Mutations in a minibinder against acetaldehyde dehydrogenase

The target is an acetaldehyde dehydrogenase from Pseudomonadota, possibly one domain of the full protein.

Target sequence: MIERVIATEAACALIERLRQQHGKIFFYQSHGCCEGSVPMCFAEGEMGLNSEDVQLGAIGGVPFYASRGQSDYLQGLQLTIDVVPGDGGTFSLEEGSGQHFVARLRLWTDDEARALQAQQAG

The binder is a helical miniprotein of 69 residues.

Starting sequence: SRKAKLRREKRANTRQLAKMARRRFRAKVRKQGGKAAEKLRAQAIDQLKGRFGDDFPDFMDEFKKVFDQ

Predicted complex (target, then binder):
């Protein structure tokens, strides 16, 4: 199965810490091109989803969303959610912890694109 | 209608985003000063733009009203 969004071990570790601290959490990928689009983590109820928002997948057992428009923009890419040191300068729950989530973007290979099309068709 | 429902959701989510942004902005001013916190305000506006697309201008005044409370 081809997943549109995946996470590194470091990201999964931070996710679990945030779940312990905050309970139910979710991710939202900000709108934008390239480095202007960042993943952000919110507690349930802290931010509302619109009915047009879509789930791209799940990482560390936590749902990962984006707007319809951003999802369409990202459909040629896999997102790998990683963690790096420093302040991200965003509203994400991990702000102030000394590290922050980042998205690394990768174009699908031809084989992956074919597999993803087959997944979506079936 | 679906369009009217979506606009109501966006308005409620704009208020929610503005309240969260205000809270984080105030916390950052206390820790790092007003200059560092201006980036958070700009980011909140970029979030509004990203979530609402062409509808963005319709919700800017509501964001500012709530944020400035």
């Amino acid at each position: 199965m081809i997943e549109r969004v995946i996470a590194t071990e470091a990201a999964c570790a931070l996710i679990e810490r945030l779940r312990q601290q905050h309970g139910k959490i979710f991710f939202y990928q900000s709108h934008g091109c390239c480095e202007g689009s960042v993943p952000m983590c919110f507690a349930e109820g802290e931010m509302g989803l619109n009915s047009e928002d879509v789930q791209l997948g799940a990482i560390g057992g936590v749902p990962f969303y984006a707007s319809r428009g951003q999802s369409d923009y990202l459909q040629g890419l896999q997102l790998t959610i990683d963690v790096v040191p420093g302040d991200g300068g965003t509203f994400s729950l991990e702000e102030g912890s000394g590290q922050h989530f980042v998205a690394r973007l990768r174009l699908w290979t031809d084989d992956e694109a074919r597999a993803l099309q087959a997944q979506q068709a079936g | 209608s679906r369009k009217a429902k979506l606009r109501r959701e966006k308005r409620a989510n704009t208020r929610q985003l503005a309240k969260m942004a205000r809270r984080r902005f105030r916390a950052k001013v206390r820790k790092q000063g007003g200059k560092a916190a201006e980036k958070l305000r700009a980011q909140a506006i970029d979030q509004l733009k990203g979530r609402f697309g062409d509808d963005f201008p319709d919700f800017m005044d509501e964001f500012k009203k709530v944020f400035d409370q």

The site on the target is mostly loops: S30 and H31, the stretch from G45 to E52, and G89, T90, F91, L93 and E95. Strands contribute Y28, M40, F42 and D53. However plausible they seem, all the structures and binding effects here are computed, not measured. Each variant is made from the best design so far and compared with it.

Does R24K favour predicted binding or disfavour it? It favours it. The starting design has no reliable placement on the target, whereas the variant has one, with K24 in the binder's first helix resting against target F91. Lysine keeps the positive charge, and its slimmer tip may fit more easily beside the ring. R24K is carried forward.

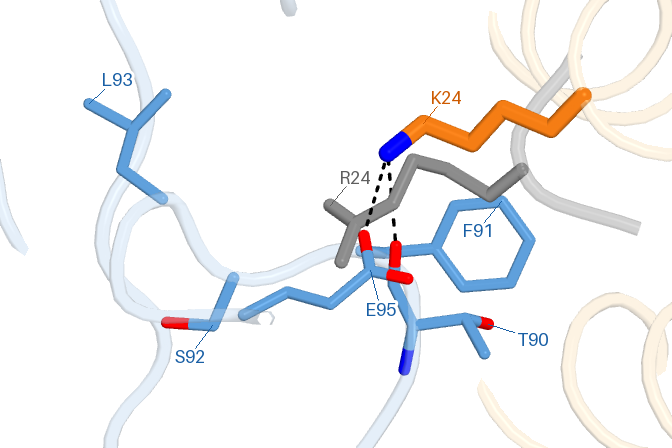
R24K, with the old side chain in gray, the new one in orange, and target T90, F91, S92, L93 and E95 in blue. In every panel, a dashed line is a polar contact in that particular model; the description keeps to bonds found in a majority of the models.

Is modelled binding worse or better with Q16K? Worse. Binder Q16, in the first helix, hydrogen-bonds to the backbone of target G45, E46 and G48 and lies against E46 and M47. With lysine, the binder's placement becomes uncertain. An amide can both donate and accept hydrogen bonds, which probably suits this loop better than lysine, a donor only. Q16 stays.

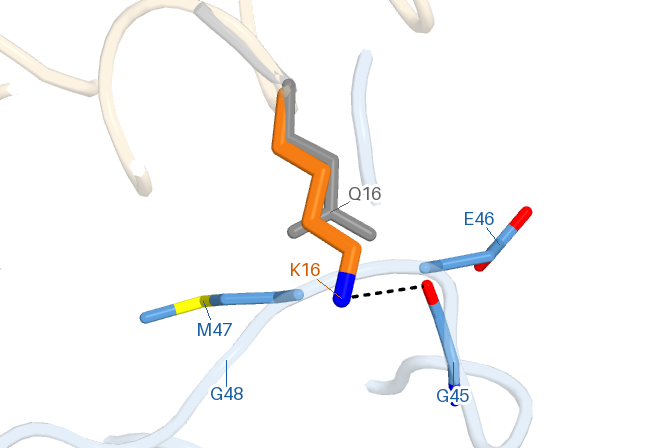
Q16K beside target G45, E46, M47 and G48.

Up, down or flat: where does predicted binding go after N13F and A21K together? Far down. In the first helix, N13 touches target G48 and hydrogen-bonds to its backbone, while A21 sits against target F91. The variant has no dependable pose. Phenylalanine cannot make that bond, and lysine may crowd F91, but the effects cannot be separated. Neither mutation is kept.

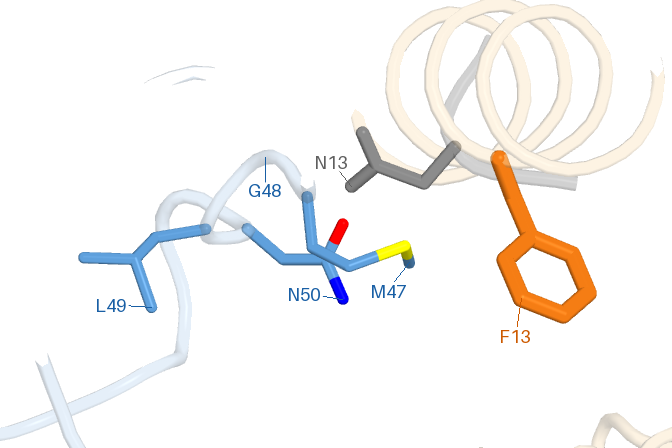
N13F, with the variant laid onto the earlier design's pose, beside target M47, G48, L49 and N50.

Would G50P tend to improve or spoil computed binding? It spoils it badly. G50, in the binder's second helix, forms a hydrogen bond from main chain to main chain with target H31. With proline, no convincing complex emerges. Proline lacks a backbone amide hydrogen and cannot adopt many of glycine's conformations, so it probably disrupts this close approach. G50 stays.

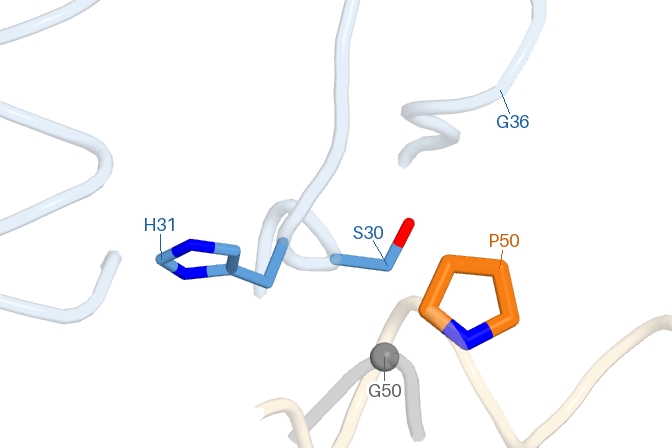
G50P, with the variant laid onto the earlier design's pose, near target S30, H31 and G36.

Are F25A and G34P together expected to improve, impair or maintain binding? They likely improve it. Neither position 25 in the first helix nor position 34 in the second has a lasting target contact before or after, and binder N13 stops resting against target G48. The contacts do not explain the gain, which might come from the binder's own fold. Both mutations are carried forward, with neither singled out.

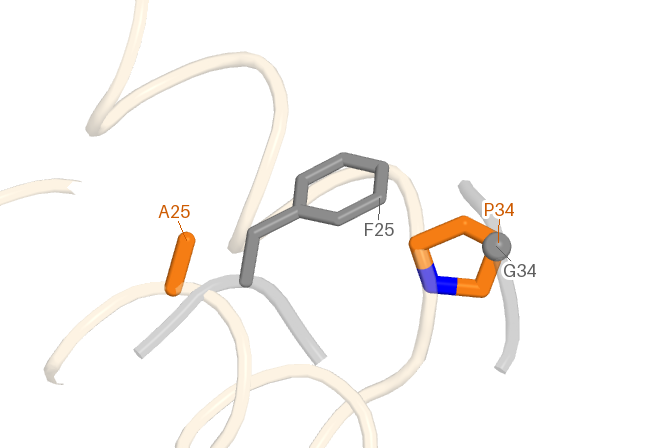
F25A and G34P, with no target residue close enough to be drawn.

Does the L6S variant show enhanced predicted affinity over the best design so far? No, diminished. L6, early in the first helix, leans on target E52, and with serine the binder cannot be placed reliably. Leucine may cover the hydrocarbon part of the glutamate in a way that a short polar side chain cannot. L6 stays.

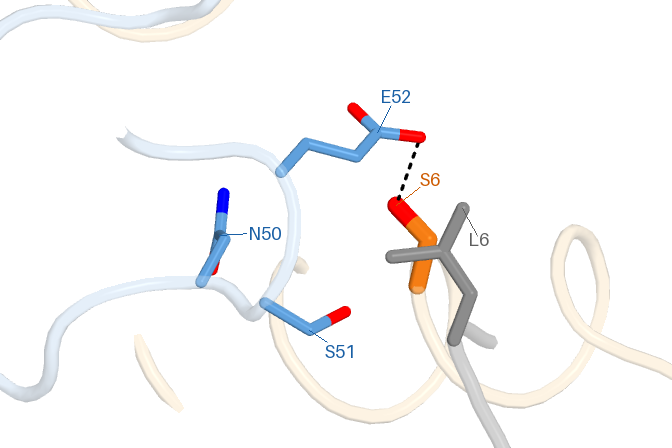
L6S beside target N50, S51 and E52.

Does F52R favour modelled binding or disfavour it? It disfavours it. F52, in the second helix, only grazes target N50, and arginine finds no steady partner. Binder L17 and Q43 gain contact with target F91 and T90 respectively, but binder K24 loses its salt bridge to target E46, and binder L40 leaves F91. The cost may therefore come from a shift across the interface. F52 stays.

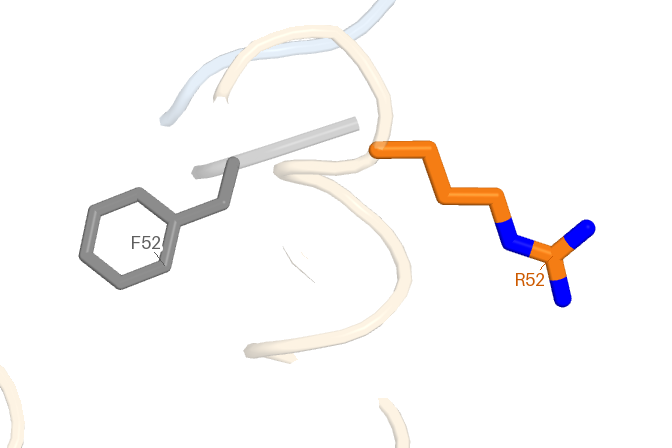
F52R, with the old binder laid onto the new pose and no target residue close enough to be drawn.

Is predicted binding worse or better with E9I? Much worse. E9, in the first helix, lies against target N50 and hydrogen-bonds to the side chain and backbone of target S51. The variant has no trustworthy pose. One possible reason is that a branched, nonpolar side chain fits poorly against this polar loop. E9 stays.

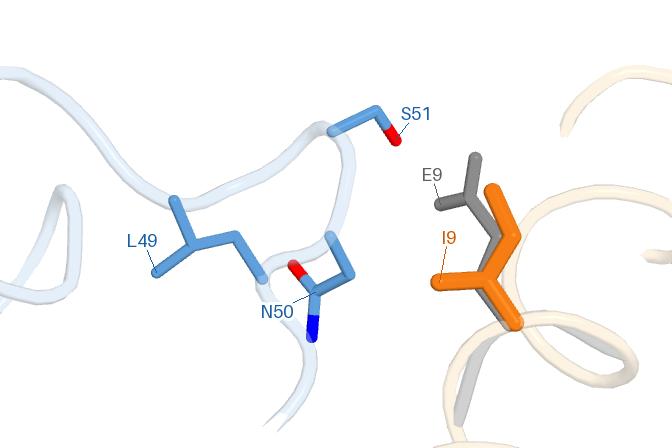
E9I, with the variant laid onto the earlier design's pose, beside target L49, N50 and S51.

Is computed binding up, down or flat after N13G? Down. In the best design so far, binder N13 hydrogen-bonds to target N50 and to the backbone of target G48. Glycine keeps no steady contact. Losing the amide plausibly explains the decline, and glycine may also loosen the helix. The mutation is dropped.

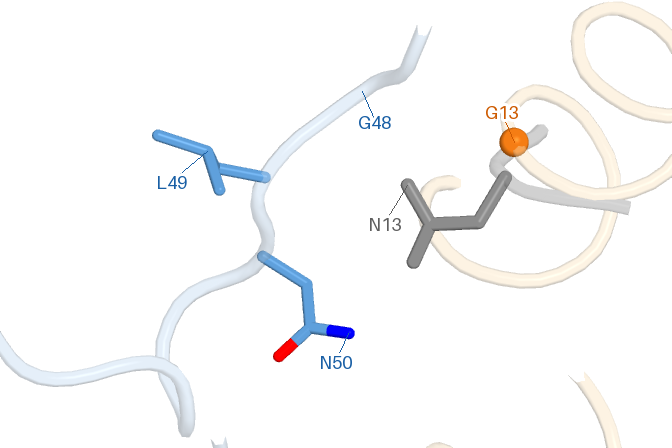
N13G beside target G48, L49 and N50.

Would N13H tend to improve or spoil predicted binding? It tends to spoil it. Histidine keeps the hydrogen bonds to target G48 and N50 and lies along M47 to N50. Elsewhere, binder L17 meets target F91 and binder Q43 bonds to target T90. However, binder Q16 loses its bond to target G45, binder M20 leaves target F42, and the salt bridge from binder K24 moves from target E46 to E95. The larger ring seems to fit only by rearranging other contacts. N13 stays.

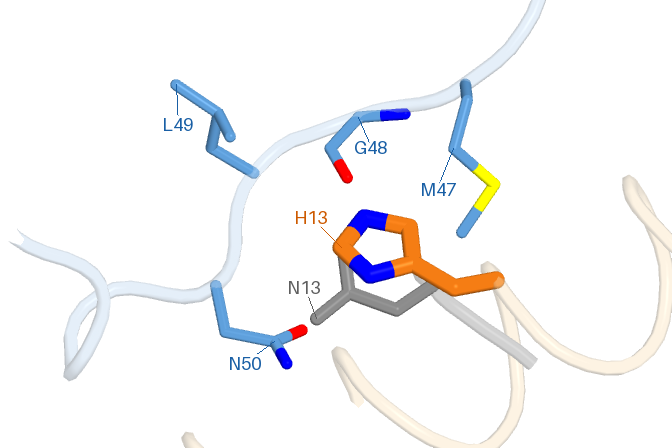
N13H beside target M47, G48, L49 and N50.

Is N13Y expected to improve, impair or maintain binding? It likely impairs it. Asparagine's bonds to target G48 and N50 give way to an uncertain placement of the whole binder. Together with glycine and histidine, tyrosine suggests that this position needs hydrogen bonding from a compact side chain. N13 is again retained.

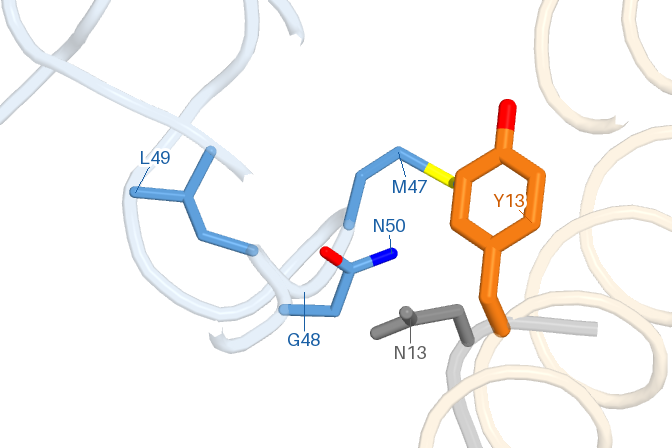
N13Y beside target M47, G48, L49 and N50.

Does the Q47A variant show enhanced modelled affinity over the best design so far? Yes, greatly enhanced. Q47, in the second helix, presses against target M40, whereas alanine just brushes M40 and F91. Binder L17 now reaches target F91 and binder Q43 settles against target G89 and T90, although binder K24 loses a hydrogen bond to the F91 backbone. Removing bulk may let the helices seat more closely. Q47A is carried forward.

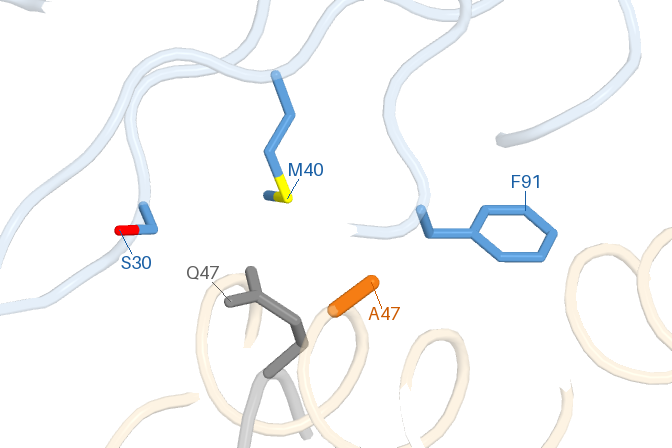
Q47A near target S30, M40 and F91.

Does L17F favour predicted binding or disfavour it? It favours it. Both side chains reach from the first helix to target M47 and F91, but the broader aromatic ring probably fills this hydrophobic patch better. Binder N13 also rests against target G48 again, and the backbone of binder G53 gains a hydrogen bond to target H31. L17F is carried forward.

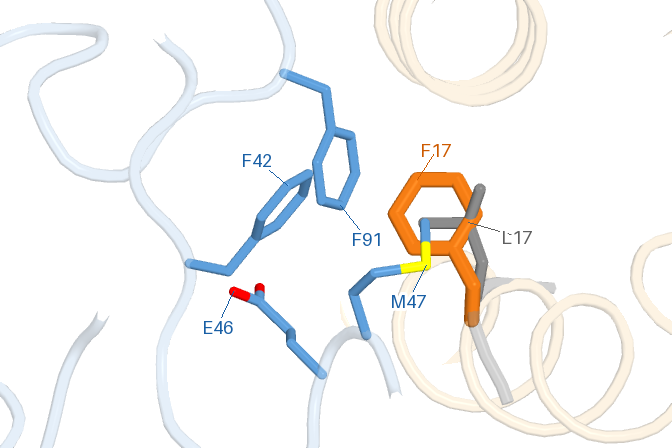
L17F among target F42, E46, M47 and F91.

Is computed binding worse or better with K10Y? Far worse. K10, in the first helix, forms a salt bridge with target E52, while tyrosine lies against target N50 instead. Binder N13 loses its bond to N50, and binder Q16 its bond to target G48. New contacts from binder R2 to target E52 and binder L48 to target M47 do not compensate. Both the lost charge and the disturbed hydrogen bonds probably matter. K10 stays.

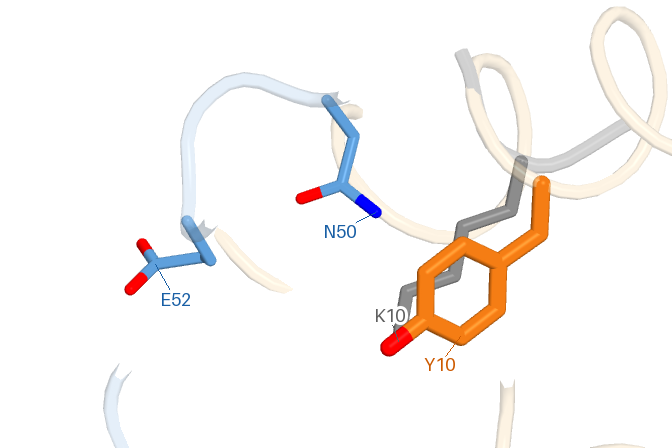
K10Y beside target N50 and E52.

Up, down or flat: where does predicted binding go after E9S? About flat. Serine gives up the binder's hydrogen bonds from position 9 to target S51 and only skims target N50. Those bonds thus appear dispensable, suggesting that isoleucine suffered from its shape or nonpolar character. With no clear gain, E9 stays.

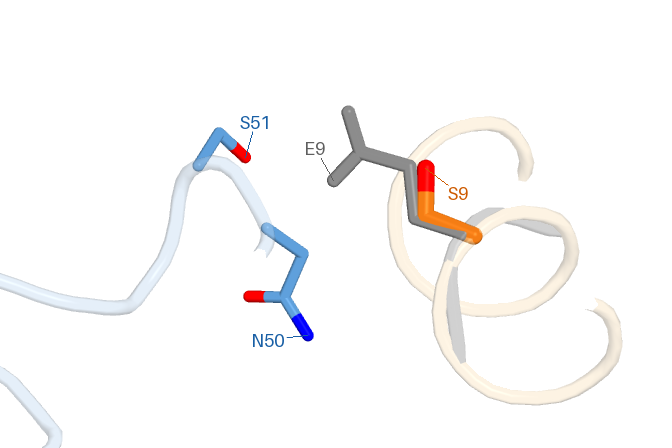
E9S beside target N50 and S51.

Would M60L tend to improve or spoil modelled binding? It tends to improve it. Position 60, in the binder's third helix, makes no persistent target contact with either side chain, so the contacts offer no explanation. Leucine might steady the binder's fold. M60L is carried forward.

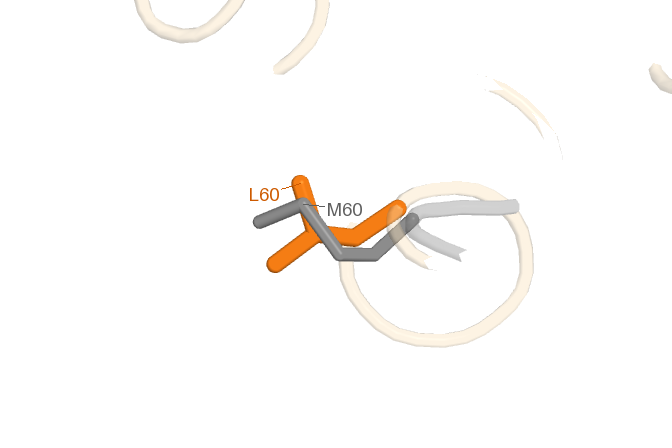
M60L, with no target residue close enough to be drawn.

Are A21Q and F52S together expected to improve, impair or maintain binding? They likely impair it severely. Binder Q21 meets target F91 as alanine did, while binder S52 keeps phenylalanine's faint contact with target H31 but not with N50. Binder N13 gains a bond to the backbone of target L49, and binder A47 closes on F91. Meanwhile, binder E9 and K24 stop resting on target N50 and F91 respectively, and binder Q16 loses its bond to target G48. Crowding at 21 or lost bulk at 52 could be responsible. Neither mutation is kept.

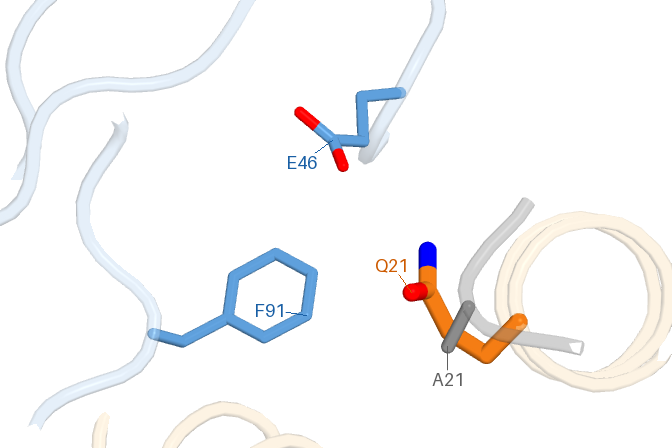
A21Q beside target E46 and F91.

The best design overall carries L17F, R24K, F25A, G34P, Q47A and M60L. It has a confidently modelled interface and is predicted to bind far better than the start.

Final sequence: SRKAKLRREKRANTRQFAKMARRKARAKVRKQGPKAAEKLRAQAIDALKGRFGDDFPDFLDEFKKVFDQ

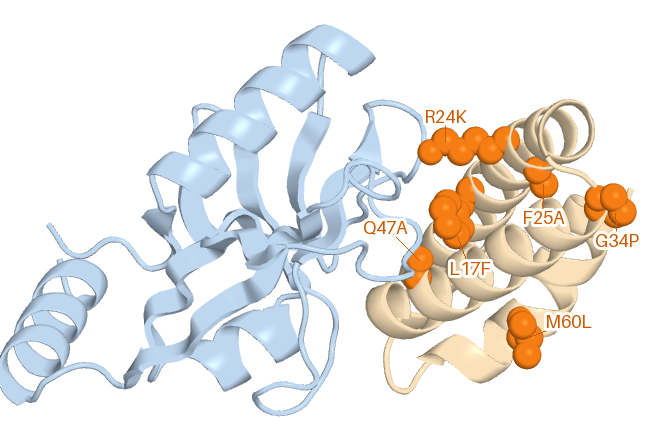
The whole final complex, with the target pale blue, the binder pale orange and the side chains that differ from the start as orange spheres.

The predictions favour a binder that surrounds target F91 with nonpolar surface. An aromatic residue at binder position 17 reaches target F42, M47 and F91, and binder A21, K24, L40, Q43 and A44 also gather around F91. Lysine is preferred to arginine at 24, where it pairs with target E46, and a small alanine is much preferred to glutamine at 47.

Along the loops, they favour well-fitted polar groups: binder N13 and Q16 for the target backbone at G45 and G48, and a positive K10, supported by nonpolar L6, for target E52. Binder G50 and G53 offer their backbones to target H31. Binder R51, never varied, hydrogen-bonds to target Y28 and forms a salt bridge with target D53. Away from the target, leucine at 60 and the pair A25 and P34 are favoured.

The predictions advise against serine at binder position 6, tyrosine at 10, glycine or a ring at 13, lysine at 16, proline at 50 and arginine at 52. Position 9 accepts glutamate or serine but fares badly with isoleucine. Keeping position 21 small seems prudent, although larger residues there appear only alongside other mutations.